# What a TraR/DksA family regulator asks of a minibinder

The target is a TraR/DksA family transcriptional regulator from unclassified *Streptomyces*, paired here with an 82-residue minibinder.

Target sequence: MIMDSPHPEHPPHELSVQQARQWLAREREALQAQLADAERGDQWSESTLLATRTASAQELLTEIDQAAQRLEDGVFGTCERCEKDIPVERLEIRPYVRFCVSCQGLPA

Starting binder sequence: SPLARYYYEDAAGSIDNPFALERVIERLRERGRRPLSREMREGLEEYADAHVEIARELGRSRELIEVLEDIARELARVIRAQ

Structures and outcomes alike are computed, read from predicted models of the interface and not measured in a laboratory.

## 1. R27E

The first variant made one change to the starting design, which served as the reference: R27E, in the binder's first helix. In the R27E variant, the bond with the target was predicted to be far weaker than in the reference. The binder's Arg27 had formed a salt bridge with the target's Glu27 and rested against its Ile93. The model of the variant was too uncertain to show what Glu27 of the binder did instead. A likely reason is charge: an acid here would face the target's own acid. The reference stayed as it was.

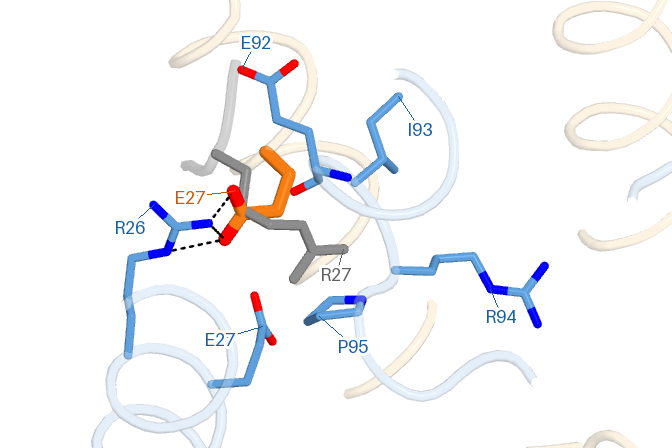
Close-up of R27E, with the old side chain in gray, the new one in orange and target residues including Glu27, Glu92 and Ile93 in blue. These views use one predicted model apiece and draw its polar contacts as dashes; some don't hold up in repeat predictions, and the text doesn't count them.

## 2. R27V, S37R, L44D

This variant combined R27V in helix 1, S37R in the loop before helix 2, and L44D within helix 2. As far as binding the target goes, the trio was predicted to be strongly detrimental. In the reference, Arg27 paired with the target's Glu27, Ser37 hydrogen-bonded to Glu89 through both backbone and side chain, and Leu44 lay only lightly against Ile93. No reliable placement emerged for the new side chains. Valine cannot form Arg27's salt bridge, but the three changes came together, so the loss cannot be assigned to any one of them. The reference was unchanged.

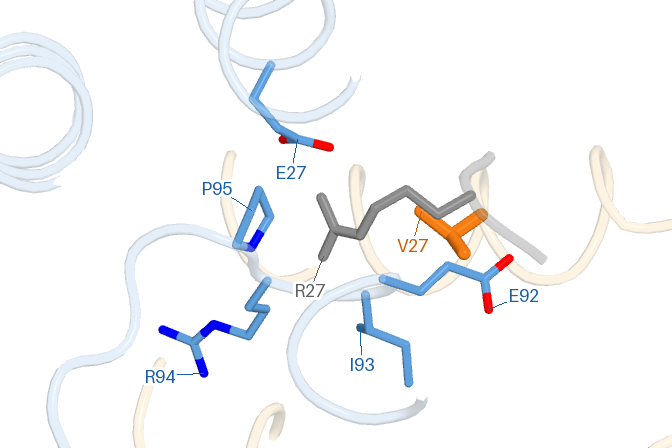
Close-up of R27V, with target residues including Glu27, Glu92 and Ile93.

## 3. R5T, R27I

Here R5T, in the binder's N-terminal loop, was paired with R27I in helix 1. The pair was likely a wash, with predicted binding about equal to the reference. Arg5 had hydrogen-bonded to the backbone of the target's Gly105, while Thr5 made only slight contact there. Ile27 gave up the salt bridge with Glu27 but nestled against the target's Arg26 and Ile93. The pose shifted: Phe19 gained contact with Arg53 and Tyr47 with Arg94, while Pro2 lost Val101 and Glu30 lost its salt bridge with Arg26. Greasy contact with Ile93 may have offset some of the lost charge pairing. Neither change was carried forward.

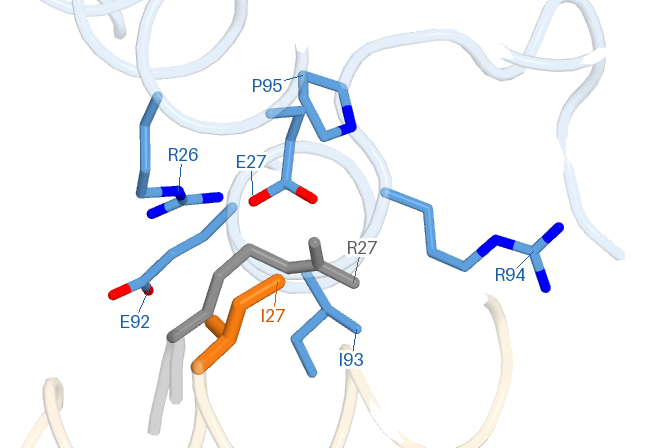
Close-up of R27I, with target residues including Arg26, Glu27 and Ile93.

## 4. R34F

The single change R34F fell in the loop that follows helix 1. Swapped into the reference, it was predicted to impair binding to the target. Arg34 had formed a salt bridge with the target's Glu92. Phe34 turned to Pro8, His10 and Pro11 in the target's N-terminal stretch instead. The pose shifted, giving Asn17 a hydrogen bond to Ser56 and costing Pro2 its contact with Val101. Phenylalanine carries no charge, so its new contacts probably did not make up for the lost pairing with Glu92. The reference kept Arg34.

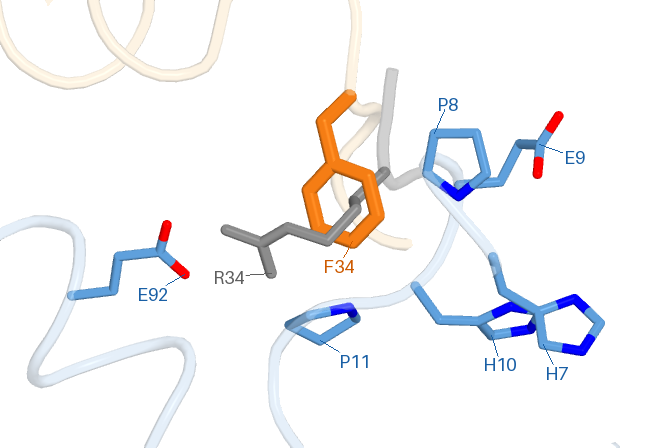
Close-up of R34F, with target residues including Pro8, His10, Pro11 and Glu92.

## 5. R5L, S37K, L44R

This variant joined R5L in the N-terminal loop, S37K just before helix 2, and L44R in helix 2. With the three introduced, the predicted verdict for binding was severe impairment. The reference had Arg5 bonded to the backbone of the target's Gly105, Ser37 bonded to Glu89, and Leu44 near Ile93. The variant's model was too unsure for its new contacts to be trusted. Leu5 lacks the polar group that reached Gly105, and Arg44 puts a charge beside a nonpolar residue; either could have contributed, but nothing here separates them. The reference stood.

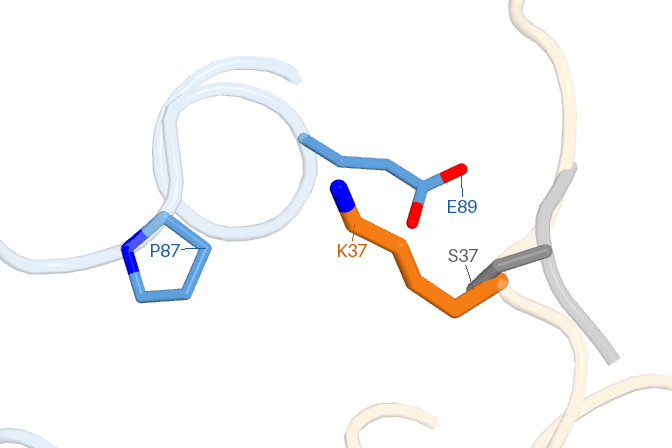
Close-up of S37K, the variant laid onto the earlier design's pose, with the target's Pro87 and Glu89.

## 6. L3A, R5W, L44K

Two changes sat in the N-terminal loop, L3A and R5W, and the third, L44K, in helix 2. In this variant, the bond with the target was predicted to be far weaker than in the reference. Leu3 had rested on the target's Val101, Arg5 had bonded to the backbone of Gly105, and Leu44 had brushed Ile93. Again, no trustworthy contacts could be read for the replacements. Alanine offers less nonpolar surface than leucine, which may have mattered at Val101, though the shares of the three changes remain unknown. None was kept.

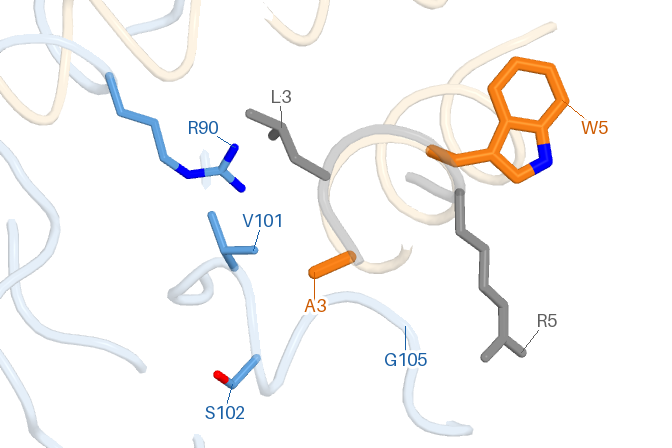
Close-up of L3A and R5W, the variant laid onto the earlier design's pose, with target residues including Val101 and Gly105.

## 7. E30W, R34Q, M40R

E30W lay in helix 1, R34Q in the loop after it, and M40R in helix 2. As far as binding the target goes, the combination was predicted to be detrimental. Glu30 had paired with the target's Arg26; Trp30 lay against Trp23 and Arg26. Gln34 held no lasting contact where Arg34 had paired with Glu92. Met40 had covered Glu89, Arg90 and Ile93, whereas Arg40 formed a salt bridge with Glu92. The binder also settled into a different pose. The new salt bridge evidently did not rescue the whole, but the cost cannot be divided among the changes. The reference remained.

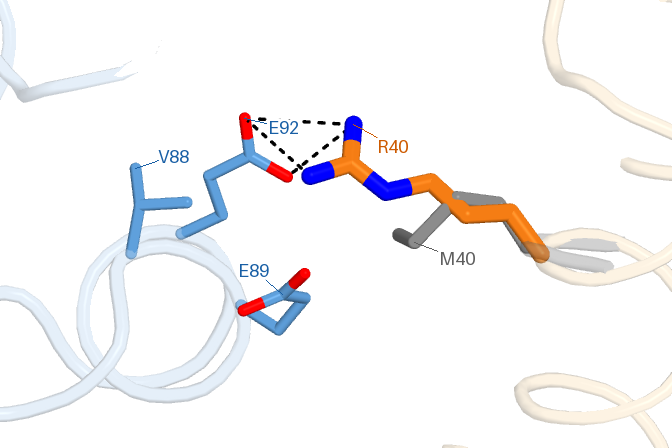
Close-up of M40R, the old binder laid onto the new pose, with the target's Val88, Glu89 and Glu92.

## 8. R27Y, R31K

Both changes, R27Y and R31K, were in helix 1. Together they were likely a serious setback for predicted binding. In the reference, Arg27 paired with the target's Glu27 and Arg31 with Glu92. The variant's contacts could not be read with confidence. Lys31 keeps the positive charge while Tyr27 does not, yet without each change alone, the contacts do not explain the size of the loss. The reference kept both arginines.

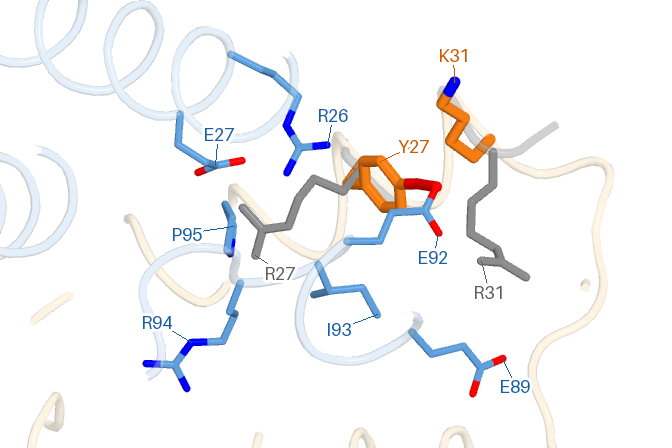
Close-up of R27Y and R31K, with target residues including Glu27, Glu92 and Ile93.

## 9. D16V, M40F

D16V changed the loop before helix 1, and M40F changed helix 2. Swapped into the reference, the pair was predicted to boost binding to the target. Asp16 had made only light contact with the target's Leu49 and Thr52, and Val16 made similarly light contact with Ser56. Phe40 covered the same residues as Met40: Glu89, Arg90 and Ile93. The pose shifted, with Tyr47 gaining Arg94 while Pro2 and Leu3 left Val101 and Asp10 lost its salt bridge with Arg94. The aromatic ring may suit the nonpolar Ile93, though D16V could share the credit. Both changes were carried into the new reference.

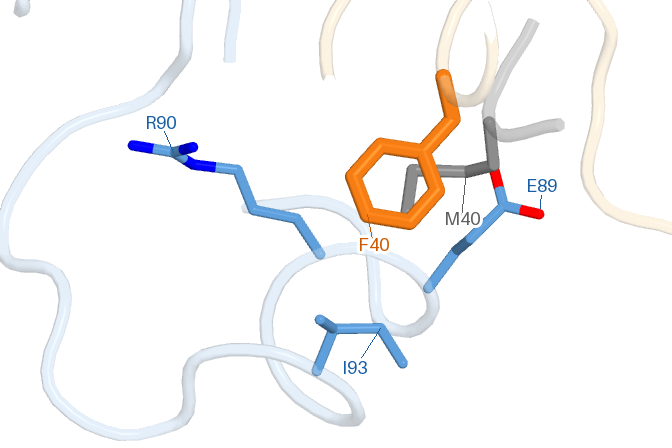
Close-up of M40F, with the target's Glu89, Arg90 and Ile93.

## 10. A12G, S14P, R60E

A12G and S14P altered the loop before helix 1, and R60E the loop between helices 2 and 3. With the three introduced, the predicted verdict for binding was improvement. Ser14 gave up a hydrogen bond to the target's Glu59, and Pro14 only grazed Glu63. Gly12 came lightly near Arg81 and Arg98, where Ala12 had no steady contact; Glu60 lost Arg60's faint touch on Thr52. Elsewhere, the shifted pose brought Phe40 and Leu44 against Ala108, and the binder's Glu63 against Leu49. The added nonpolar contact at Ala108 may have helped, but no single change can be credited. All three joined the reference, alongside D16V and M40F.

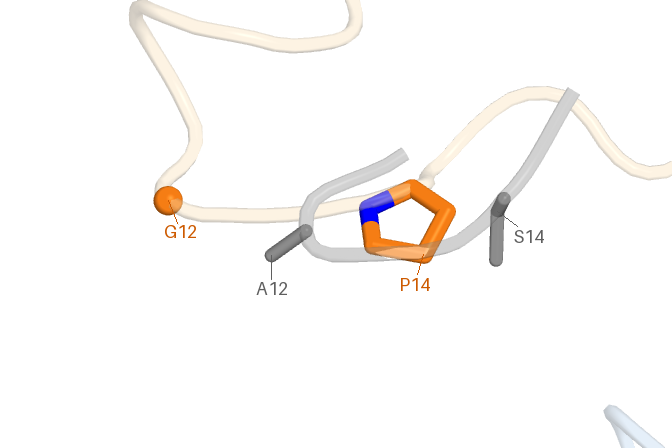
Close-up of A12G and S14P, the old binder laid onto the new pose, with no target residue close enough to be drawn.

## 11. H51N

The lone change H51N was in helix 2. In the H51N variant, the bond with the target was predicted to be stronger than in the reference. Neither His51 nor Asn51 had a steady contact with the target. Farther away, Pro2 and Leu3 came to rest on the target's Ala55, while Tyr47 lost a hydrogen bond to Arg94 and contact with Leu106. Asparagine is smaller than histidine, but the contacts do not show how that would produce the gain. H51N was added to the reference.

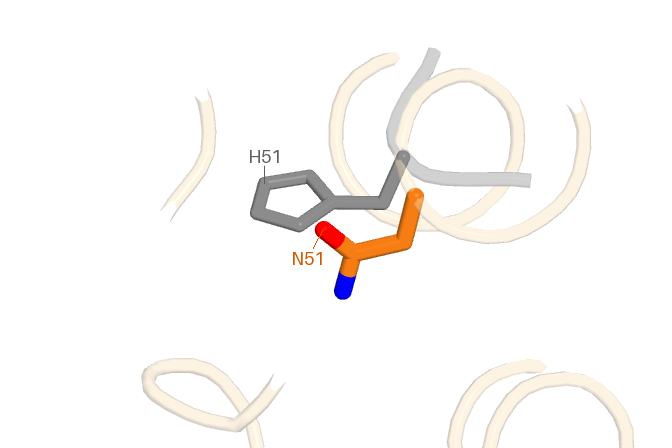
Close-up of H51N, with no target residue close enough to be drawn.

## 12. E22W, E30W

Two glutamates in helix 1 became tryptophans: E22W and E30W. As far as binding the target goes, the pair was predicted to be strongly detrimental. Glu22 had formed a salt bridge with the target's Arg53, and Trp22 found no steady partner. At position 30, both side chains made only slight contact with Arg26. The pose shifted: Asp10 gained salt bridges with Arg90 and Arg94, and Tyr6 reached Gln104, but Pro2 and Leu3 left Ala55 and Asn17 lost its bond to the backbone of Ser56. Tryptophan cannot replace Glu22's charge, though the pair does not reveal each change's share. The reference kept both glutamates.

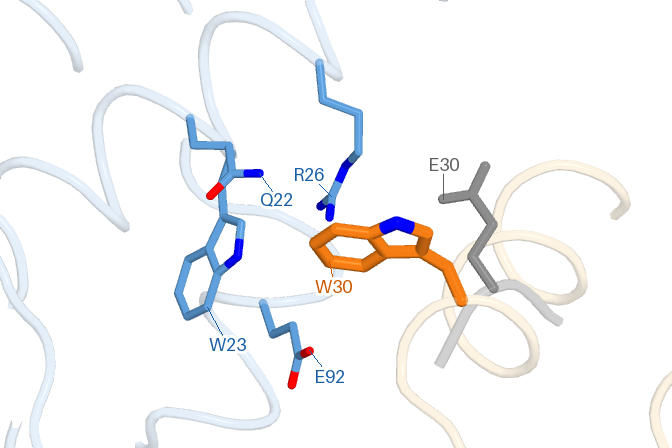
Close-up of E30W, with the target's Gln22, Trp23, Arg26 and Glu92.

## 13. P14I

P14I revisited the loop before helix 1. It was likely a wash, with predicted binding about equal to the reference. Pro14 had only skimmed the target's Gln104, whereas Ile14 settled against Gly105. The pose shifted: Glu39 gained contact with Val101 and a hydrogen bond to Ser102, while Glu46 lost Pro107 and Tyr47 lost Ala108. These gains and losses may have balanced out. Pro14 stayed.

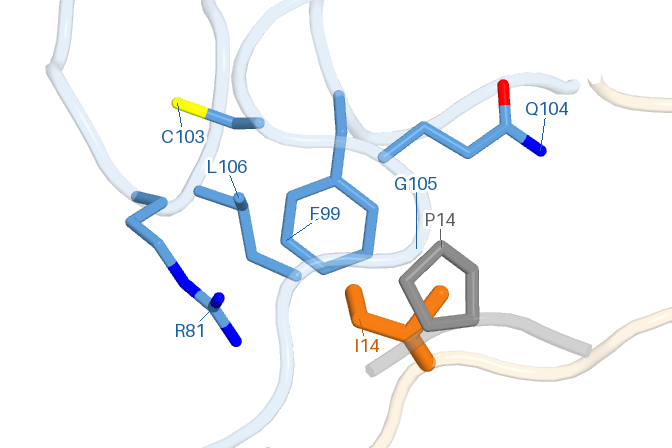
Close-up of P14I, with target residues including Cys103, Gln104 and Gly105.

## 14. P14F

The same position was changed again, this time as P14F. Swapped into the reference, it was not predicted to alter binding to the target appreciably. Phe14 held no steady contact, despite its large ring. Glu39 again gained Val101 and Ser102, while Glu46 lost Pro107, Tyr47 lost Ala108 and Leu64 lost Leu49. With so little contact at position 14 itself, the side chain there probably matters little. The reference was unchanged.

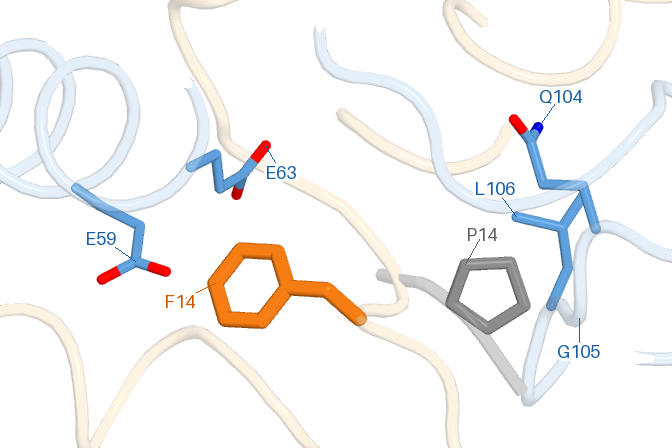
Close-up of P14F, with target residues including Glu59, Gln104 and Gly105.

## 15. E9G, E22Q

E9G lay in the N-terminal loop and E22Q in helix 1. With both introduced, the predicted verdict for binding was severe impairment. Position 9 had no steady contact before or after. Glu22's salt bridge with the target's Arg53 gave way to a light touch on Gln34. Phe19 moved from Leu49 toward Leu31, Gln34 and Ala57, and Pro2 and Leu3 left Ala55. Glutamine is neutral and cannot restore the salt bridge, which may be part of the cost, but E9G was not tested apart from it. Neither change was kept.

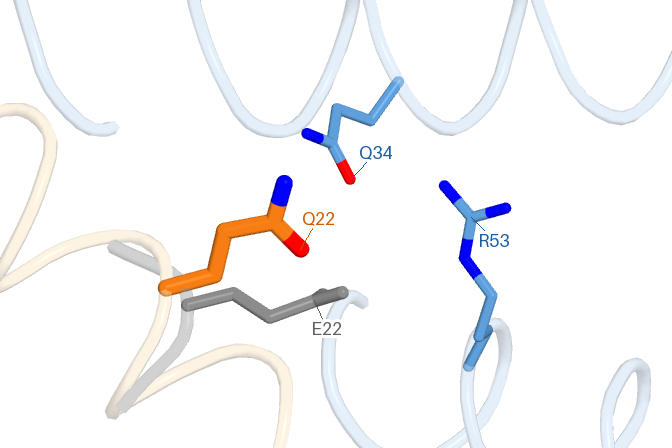
Close-up of E22Q, with the target's Gln34 and Arg53.

## 16. S37T

S37T changed the residue just ahead of helix 2. In the S37T variant, the bond with the target was predicted to be about as strong as in the reference. Thr37 kept both hydrogen bonds to the target's Glu89, one from its backbone and one from its side chain, and added some direct packing. Threonine retains serine's hydroxyl, which probably explains why so little changed. Ser37 stayed.

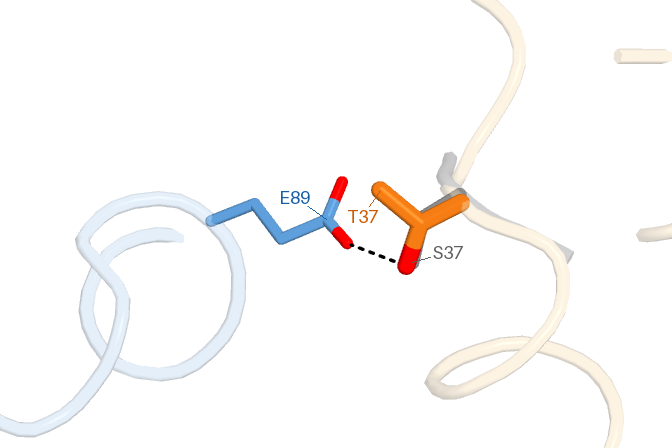
Close-up of S37T, with the target's Glu89.

## 17. Y7T, E22T, Y47H

This variant combined Y7T in the N-terminal loop, E22T in helix 1 and Y47H in helix 2. As far as binding the target goes, the trio was predicted to be roughly neutral. Thr7 lost Tyr7's contact with the target's Glu59, and Thr22 lost the salt bridge with Arg53. His47 exchanged contact with Ala108 for a hydrogen bond to Arg94. Glu39 gained Val101, while Phe19 lost its backbone hydrogen bond to Ser56, Glu46 lost Pro107 and Leu64 lost Leu49. The polar contact at Arg94 may have compensated for some of this. The reference was not replaced.

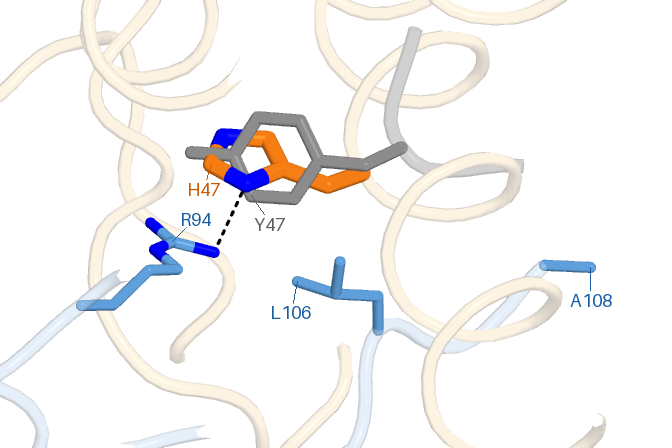
Close-up of Y47H, with the target's Arg94, Leu106 and Ala108.

## The overall best

The best design was the H51N variant, which also carried D16V, M40F, A12G, S14P and R60E. Its binding was predicted to be far better than that of the starting design.

Final binder sequence: SPLARYYYEDAGGPIVNPFALERVIERLRERGRRPLSREFREGLEEYADANVEIARELGESRELIEVLEDIARELARVIRAQ

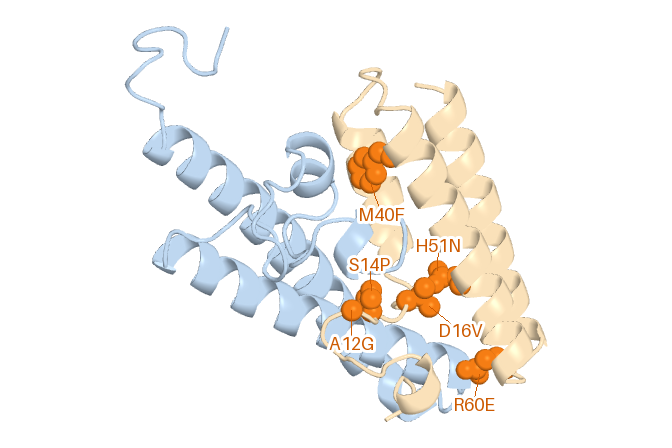
The whole final complex, with the target in pale blue, the binder in pale orange and the side chains that differ from the start as orange spheres.

## What this target wants from a binder

The predictions favor positive side chains facing the target's acidic helices. In the final model, Arg23 and Arg27 pair with Glu27, while Arg31 and Arg34 pair with Glu92. Glutamate at 27 looks worst supported, since it failed alone; isoleucine held level alongside R5T. At 34, losing the charge to phenylalanine was costly by itself.

Position 37 favors a small hydroxyl side chain that can bond with Glu89. Serine and threonine were predicted to perform alike, while lysine and arginine appeared only in losing combinations.

Nonpolar surface seems to suit positions 40 and 44, near Ile93 and Ala108. Phenylalanine at 40 belonged to a winning pair, and every charged replacement at 44 belonged to a losing trio. Those are cautious lessons, because none of these changes was tested alone.

On the other face, Phe19 and Asn17 meet the target around Leu49, Arg53 and Ser56, and neither was varied. Glu22 pairs with Arg53, but its importance is unsettled: tryptophan and glutamine came with large losses, threonine with none. Position 14 looks tolerant, and H51N is a reminder that a residue without target contact can still shift the prediction.